Mutational analysis of a nanobody modelled against a thioredoxin family protein

A tryptophan in a surface loop, directly ahead of a Cys-Gly-Thr-Cys motif, was the most distinctive residue of the site examined on a thioredoxin family protein from Methyloversatilis discipulorum. The binder was a nanobody of 125 residues. All structures and binding effects described here were computed, and none should be taken as an experimental result.

Target sequence: MSLTVLCLCAEWCGTCRDFQTSFDEVSARRAADNCRWVDIEVHDELLARLDIEIESLPTLIILDDDGEVRFAGPIAPFLDVAMRLCRTADEGVLLADPDDVLVSRAPALVSALTDG

Starting nanobody sequence: EVQLVESGGGLVQPGGSLRLSCAASGVTFSDNTMGWFRQAPGKGREFVATHEIRNGGYRTNYADSVKGRFTISRDNAGNSVYLQMNSLRAEDTAVYYCLFLTPGSPLTGIPRLYWGQGTQVTVSS

Modelled complex:
């Protein structure tokens, strides 16, 4: 199974700057997956167009290879947390709340980022 | 819970100055980020400036559009943030929102982002 894993973050956020090393390790350990660091200020027009509001940082979004959202939301900024979410998504037991606004918008965000 | 109170907005002529203030209450951590975003009618919320207190030091960040004109600072206690806005232009017209971001750590858990009610800045002849 090949996941798409986005980490939404900003340069002005110190927790994000620290977490980037952990996310790089996630990407290295999950080389078959599409792991992408997404700067929310670089992509502010896209996020506004999709009506996406980021409630905190870091925010992780995980889609499976069928395009189902397995996780979307703020996380505690640690390698073990991100790795556990990815493993749980692989096992097919992690389900995102379809009524959550970020969950509903995540497929469009991923599509827009991969089309560029 | 953190609560934020903004003040200092108003009407000013182009080229003028304003100073925004934001006071935070309910703060339980000395390390945190405070700052300002703004939103013009019909547009998304735009980053303006942040002041991060971390490990006994601080870091500031500015949007390119305000560099050299706006200065962010904190009071000595670190519970208030200020935005000095000089050389104001019509495009600076927006509601300015104060933000507060808690640190993320094993002790603090997931970072929390709080917003103020906003204060209107209007730059018009």

Residues were numbered sequentially along each chain, without an antibody numbering scheme. In the starting model, target Trp12 lay against nanobody framework residues Phe37, Phe47 and Asn61, and against Thr50 of CDR2, the second hypervariable loop. Charged CDR2 residues faced target Arg17 and Asp18, while CDR3 reached target Cys13, Glu55 to Leu57, Pro74 to Ala76, and Phe78. All mutations were in the nanobody, and each mutant was compared with the parent sequence, meaning the best design at that point.

Judged against the parent sequence, I110Q was predicted to confer greatly diminished binding. Ile110 of CDR3 had rested on target Pro74, Ile75 and Ala76, whereas the glutamine mutant could not be placed reliably on the target. This nonpolar patch probably offered little to compensate a polar amide for the loss of water. The mutation was discarded.

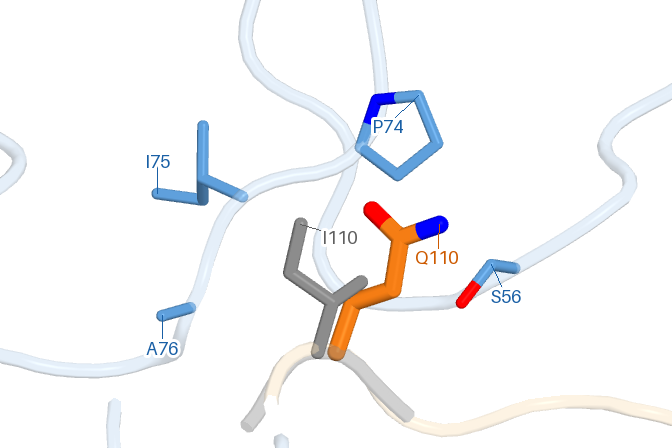
Close-up of I110Q near target Ser56, Pro74, Ile75 and Ala76, with the old side chain in gray, the new one in orange and target residues in blue. Only one of the repeated predictions is pictured each time, with dashes for its possible hydrogen bonds; the description keeps to bonds found in a majority of the models.

Two mutations were made together, R54S/L101D, and the predicted outcome for binding was a large decline. Arg54 of CDR2 had formed a salt bridge with target Asp18 and a hydrogen bond to the backbone of target Gly14, despite lying near the like-charged target Arg17. Leu101 of CDR3 had contacted target Cys13. No dependable complex emerged for the mutant. Either the lost ion pair or a carboxylate beside the cysteine could have been responsible, and neither mutation was kept.

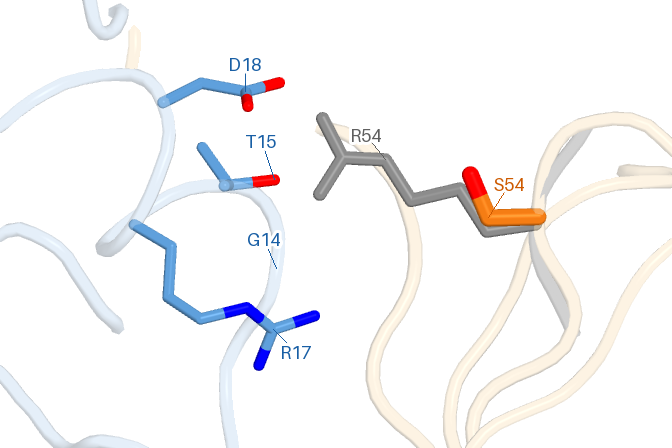
R54S overlaid on the parent pose, with target Gly14, Thr15, Arg17 and Asp18.

With T33Y/L101E in place, the nanobody was expected to bind far more weakly. Thr33 of CDR1 had only grazed target Trp12, and Leu101 had lain against target Cys13. The mutant's position on the target was uncertain. Tyrosine may have crowded the tryptophan, or glutamate may have brought charge into a nonpolar contact, but the two effects could not be separated. The parent sequence was retained.

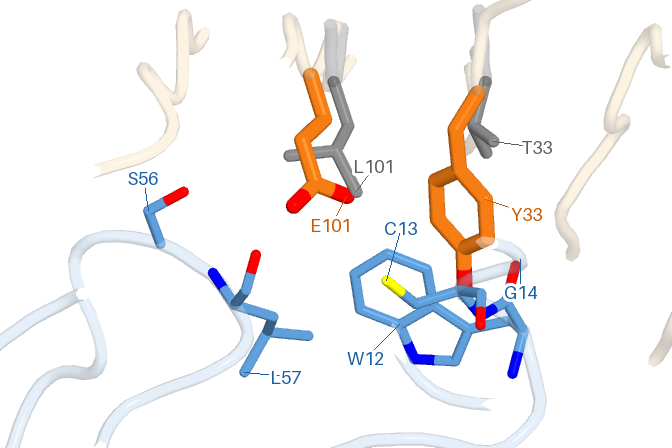
T33Y/L101E overlaid on the parent pose, with target Trp12, Cys13, Gly14, Ser56 and Leu57.

Relative to the parent sequence, E52L conferred much poorer predicted binding. Glu52 of CDR2 had accepted a hydrogen bond from the backbone of target Gly14 and formed a salt bridge with target Arg17. Leucine can do neither, and no convincing binding mode was found. Because this mutation was made alone, it suggested that the carboxylate was an important anchor, and Glu52 was kept.

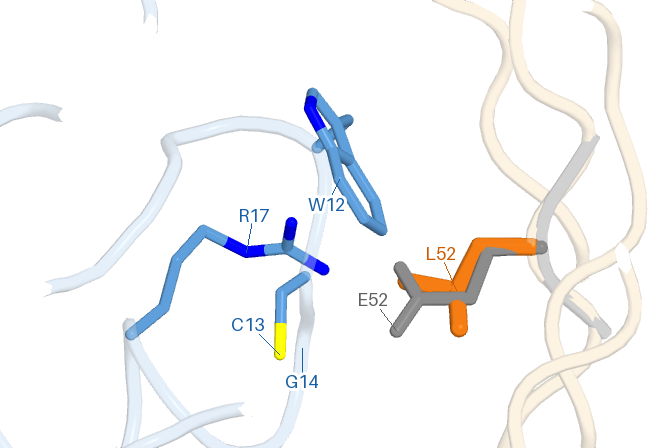
E52L overlaid on the parent pose, with target Trp12, Cys13, Gly14 and Arg17.

The pair T33V/L113I was introduced, and the computed outcome was a large improvement in binding. Val33 packed against target Trp12, which threonine had hardly reached. In CDR3, Ile113 preserved the contacts of leucine with target Glu55 and Ser56 and added a main-chain hydrogen bond with the backbone of that glutamate. Valine exchanges a hydroxyl for a methyl, which plausibly suited the indole ring, and β-branched isoleucine favors the extended conformation used in backbone pairing. The gain could not be divided between them, and the double mutant became the parent sequence.

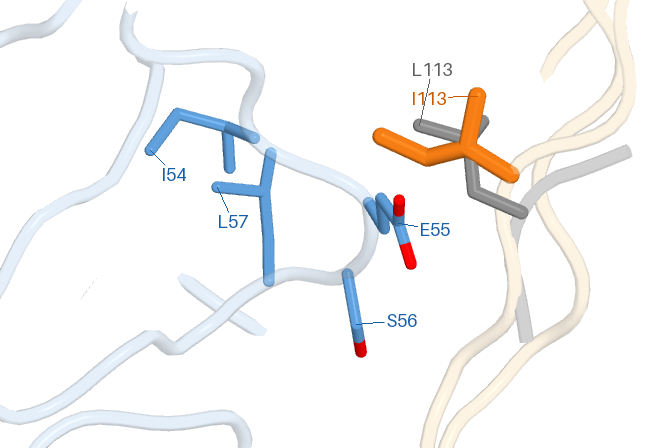
L113I with target Ile54, Glu55, Ser56 and Leu57.

Carrying L101A, the nanobody was predicted to bind about as well as before. Leu101 had contacted target Trp12 and Cys13, but the mutant adopted a different pose in which Ala101 merely brushed target Val93. The result therefore said little about the value of leucine in the original arrangement, and the mutation was not adopted.

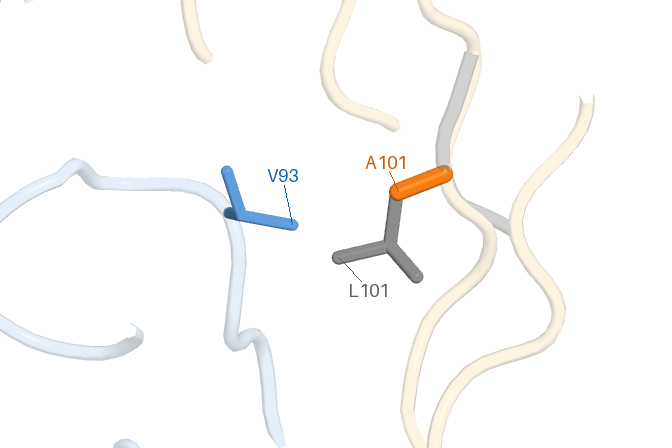
L101A with target Val93, the parent nanobody overlaid on the mutant pose.

Compared with the parent sequence, S105D conferred improved binding in the model. Ser105 of CDR3 had made only marginal contact with target Phe78, and Asp105 had no persistent partner on the target. Nanobody Pro106 also lost its contact with target Phe78, and nanobody Pro111 lost those with target Thr15 and Leu57. These changes did not explain the gain, although an effect on loop conformation was possible. S105D was carried forward.

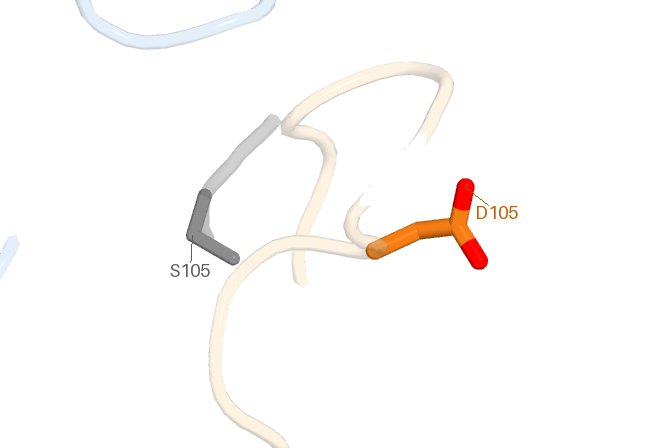
S105D, the parent nanobody overlaid on the mutant pose, with no target residue near enough to be drawn.

The mutation I113E was made, and the predicted result was a steep decline in binding. Ile113 had paired with the backbone of target Glu55 and packed against that residue and target Ser56. Glu113 held no stable contact, and the nanobody moved to another pose. Loss of nonpolar packing, perhaps compounded by repulsion from the target glutamate, was a likely cause. Isoleucine was retained.

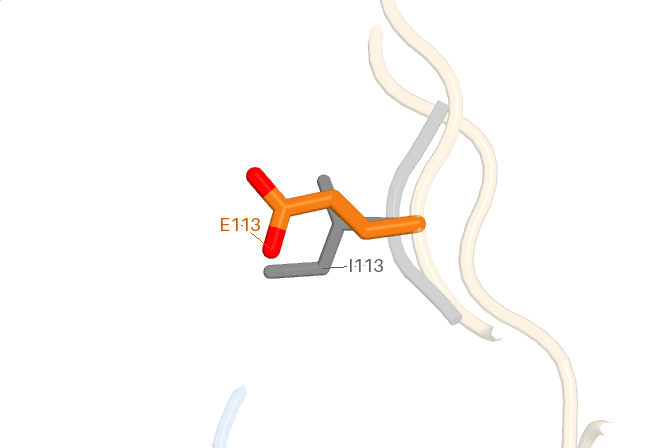
I113E, the parent nanobody overlaid on the mutant pose, with no target residue near enough to be drawn.

With P111M in CDR3, the nanobody was expected to bind better. Pro111 had contributed only a hydrogen bond from its backbone to target Ser56. Met111 kept this bond and packed against target Cys13, Thr15 and Leu57, suggesting that its long, flexible side chain filled space left open by proline. Nanobody Ile113 also gained contact with target Leu57. The improvement came even though nanobody Asn61 lost contact with target Trp12, and nanobody Ile110 with target Ile75 and Ala76. P111M joined the parent sequence.

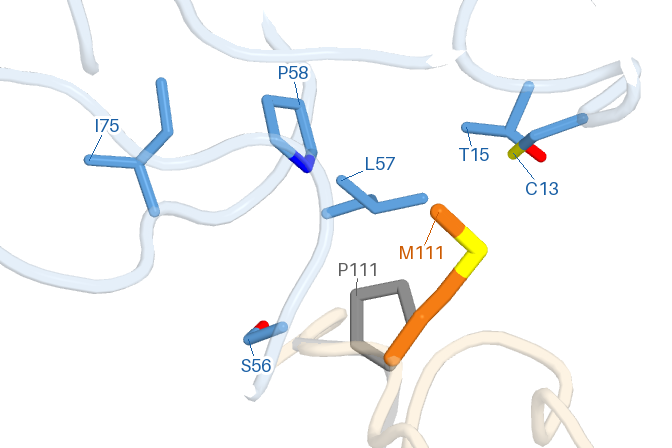
P111M with target Cys13, Thr15, Ser56, Leu57, Pro58 and Ile75.

Against this parent sequence, V33A conferred diminished predicted binding. Alanine still contacted target Trp12, as valine had, and nanobody Met111 gained a backbone-to-backbone hydrogen bond with target Leu57. The smaller side chain presumably covered less of the indole, a loss that the new bond did not offset. Val33 was kept.

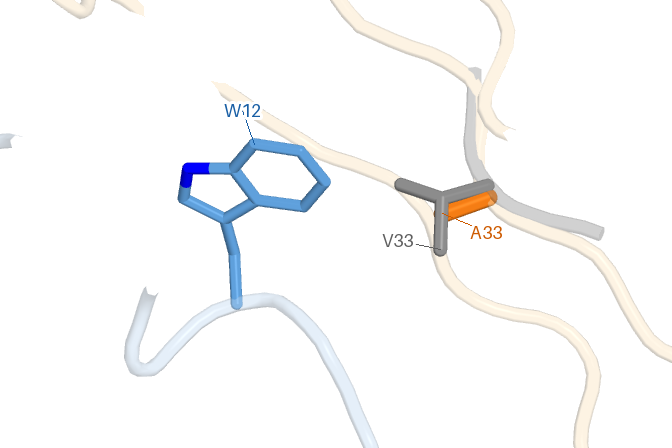
V33A with target Trp12.

The mutation L99F was introduced in CDR3, and the modelled outcome was a decline in binding. Both leucine and phenylalanine packed against target Trp12, so the contacts alone did not account for the difference. The larger, rigid ring may have fitted less well among the residues already surrounding the tryptophan. It was not carried forward.

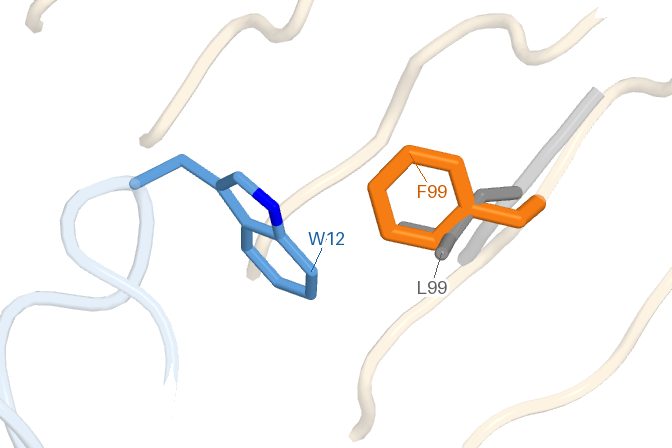
L99F with target Trp12.

With G57A in CDR2, predicted binding was essentially unchanged. Neither glycine nor alanine at this nanobody position engaged the target consistently, so the added methyl apparently had nothing to contribute or disturb. The parent sequence stood.

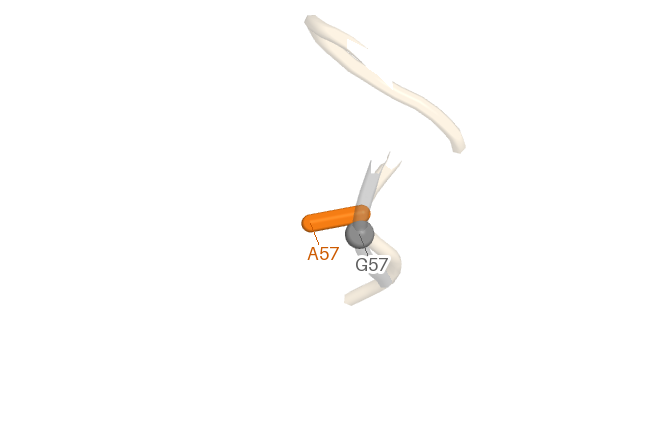
G57A, with no target residue near enough to be drawn.

Judged against the parent sequence, N55R conferred no appreciable change in computed binding. Asn55 of CDR2 had no lasting target contact, whereas Arg55 formed a salt bridge with target Asp18. That aspartate was already paired with nanobody Arg54, and a second ion pair may have added little once the costs of desolvating and ordering arginine were paid. The mutation was not retained.

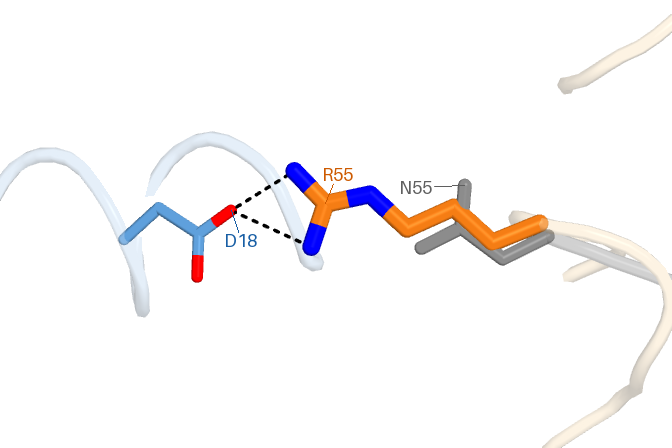
N55R with target Asp18.

Another mutant carried R59K in CDR2, and the predicted outcome was little change in binding. Arg59 had formed a salt bridge with target Glu11 while lying against the like-charged target Arg17. Lys59 kept the packing on that arginine but showed neither the salt bridge nor the close approach of like charges. The lost attraction and the relieved repulsion may have cancelled, and Arg59 remained.

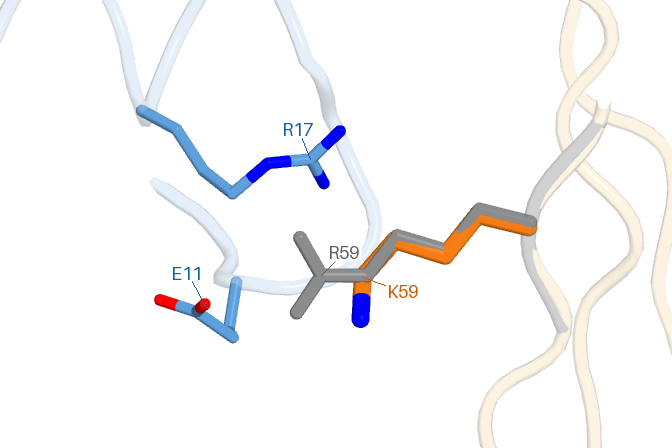
R59K with target Glu11 and Arg17.

With R54T/M111S in place, the nanobody was expected to bind much less well. Arg54 had packed on target Gly14, hydrogen bonded to target Thr15 and paired with target Asp18, whereas Thr54 had no regular contact. Ser111 formed hydrogen bonds with target Thr15 and the backbone of target Leu57, but lacked methionine's packing and the bond to target Ser56. Elsewhere, nanobody Glu52 lost its bond to target Gly14 and nanobody Arg59 its salt bridge with target Glu11, while nanobody Ile110 regained target Ile75. The new contacts apparently could not replace those of two long side chains, although the share of each mutation was unresolved. Both were discarded.

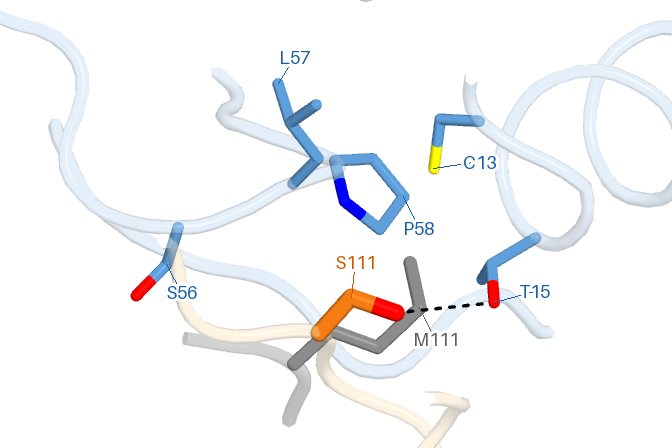
M111S with target Cys13, Thr15, Ser56, Leu57 and Pro58.

Relative to the parent sequence, L101R/I113L conferred sharply diminished predicted binding. Leu101 had packed against target Trp12 and Cys13, and Ile113 against target Glu55 and Leu57 while pairing with the backbone of the former. The mutant yielded no trustworthy arrangement. Leucine at position 113 had been compatible with the starting complex, which cast suspicion on the bulky, charged Arg101, but the reversion may also have contributed. Neither mutation was kept.

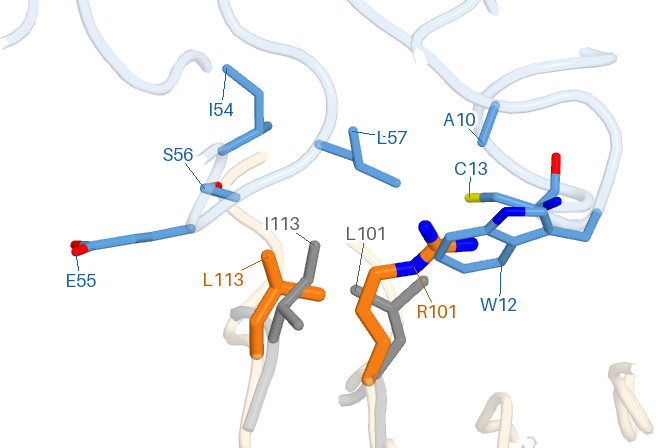
L101R/I113L overlaid on the parent pose, with target Ala10, Trp12, Cys13, Ile54, Glu55, Ser56 and Leu57.

The mutation L107Y was made in CDR3, and the computed outcome was roughly unchanged binding. Neither side chain maintained contact with the target, which probably explained the tolerance. Nanobody Asn61 recovered its contact with target Trp12 without evident benefit, and the parent sequence was retained.

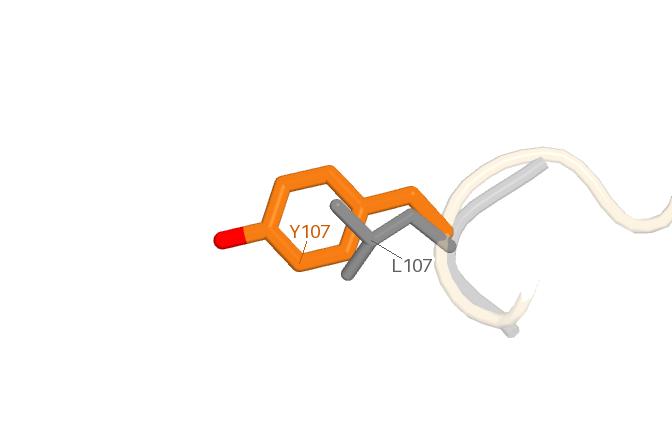
L107Y, with no target residue near enough to be drawn.

With I113N in place, the nanobody was predicted to bind far worse. Ile113 had combined a backbone hydrogen bond to target Glu55 with packing on that residue and target Leu57, and the asparagine mutant could not be positioned with any certainty. Since neutral asparagine fared poorly, as glutamate had, charge repulsion alone seemed insufficient to explain the sensitivity of this position. A hydrophobic side chain was probably needed to support the backbone pairing, and Ile113 was kept.

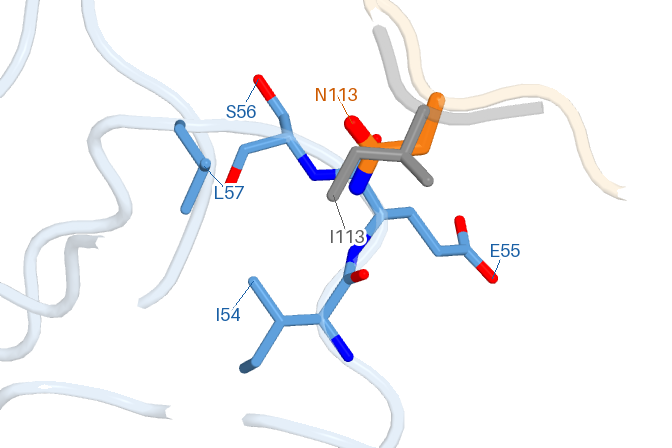
I113N overlaid on the parent pose, with target Ile54, Glu55, Ser56 and Leu57.

The best design overall was T33V/S105D/P111M/L113I. It had a confidently modelled interface and was predicted to bind far better than the starting nanobody.

Final nanobody sequence: EVQLVESGGGLVQPGGSLRLSCAASGVTFSDNVMGWFRQAPGKGREFVATHEIRNGGYRTNYADSVKGRFTISRDNAGNSVYLQMNSLRAEDTAVYYCLFLTPGDPLTGIMRIYWGQGTQVTVSS

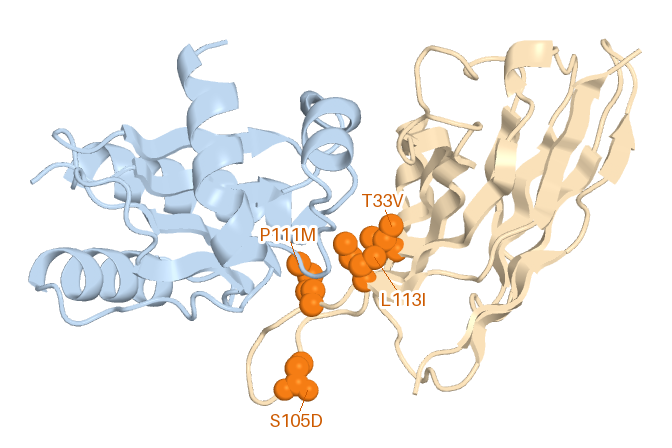
The final complex, with the target in pale blue, the nanobody in pale orange and side chains that differ from the start as orange spheres.

Taken together, the predictions favored a closely fitted, largely nonpolar surround for target Trp12, supplied by nanobody Val33, Phe37, Phe47, Thr50, Leu99 and Leu101. Size mattered, with valine preferred to alanine at position 33 and leucine to phenylalanine at 99. In CDR3, they favored hydrophobic side chains: isoleucine at 110 against target Pro74, methionine at 111 among target Cys13, Thr15 and Leu57, and isoleucine at 113 alongside the backbone of target Glu55. Aspartate was preferred to serine at 105, for reasons the contacts did not reveal.

On the polar side of the site, the predictions favored a carboxylate at nanobody position 52 for target Gly14 and Arg17. They were also consistent with keeping arginine at 54 for target Asp18 and avoiding charge at 101, although the evidence for both came only from double mutants. Polar replacements at 110 or 113 and leucine at 52 were the clearest things to avoid, while an extra salt bridge from position 55 and larger side chains at the noncontacting positions 57 and 107 brought no predicted gain.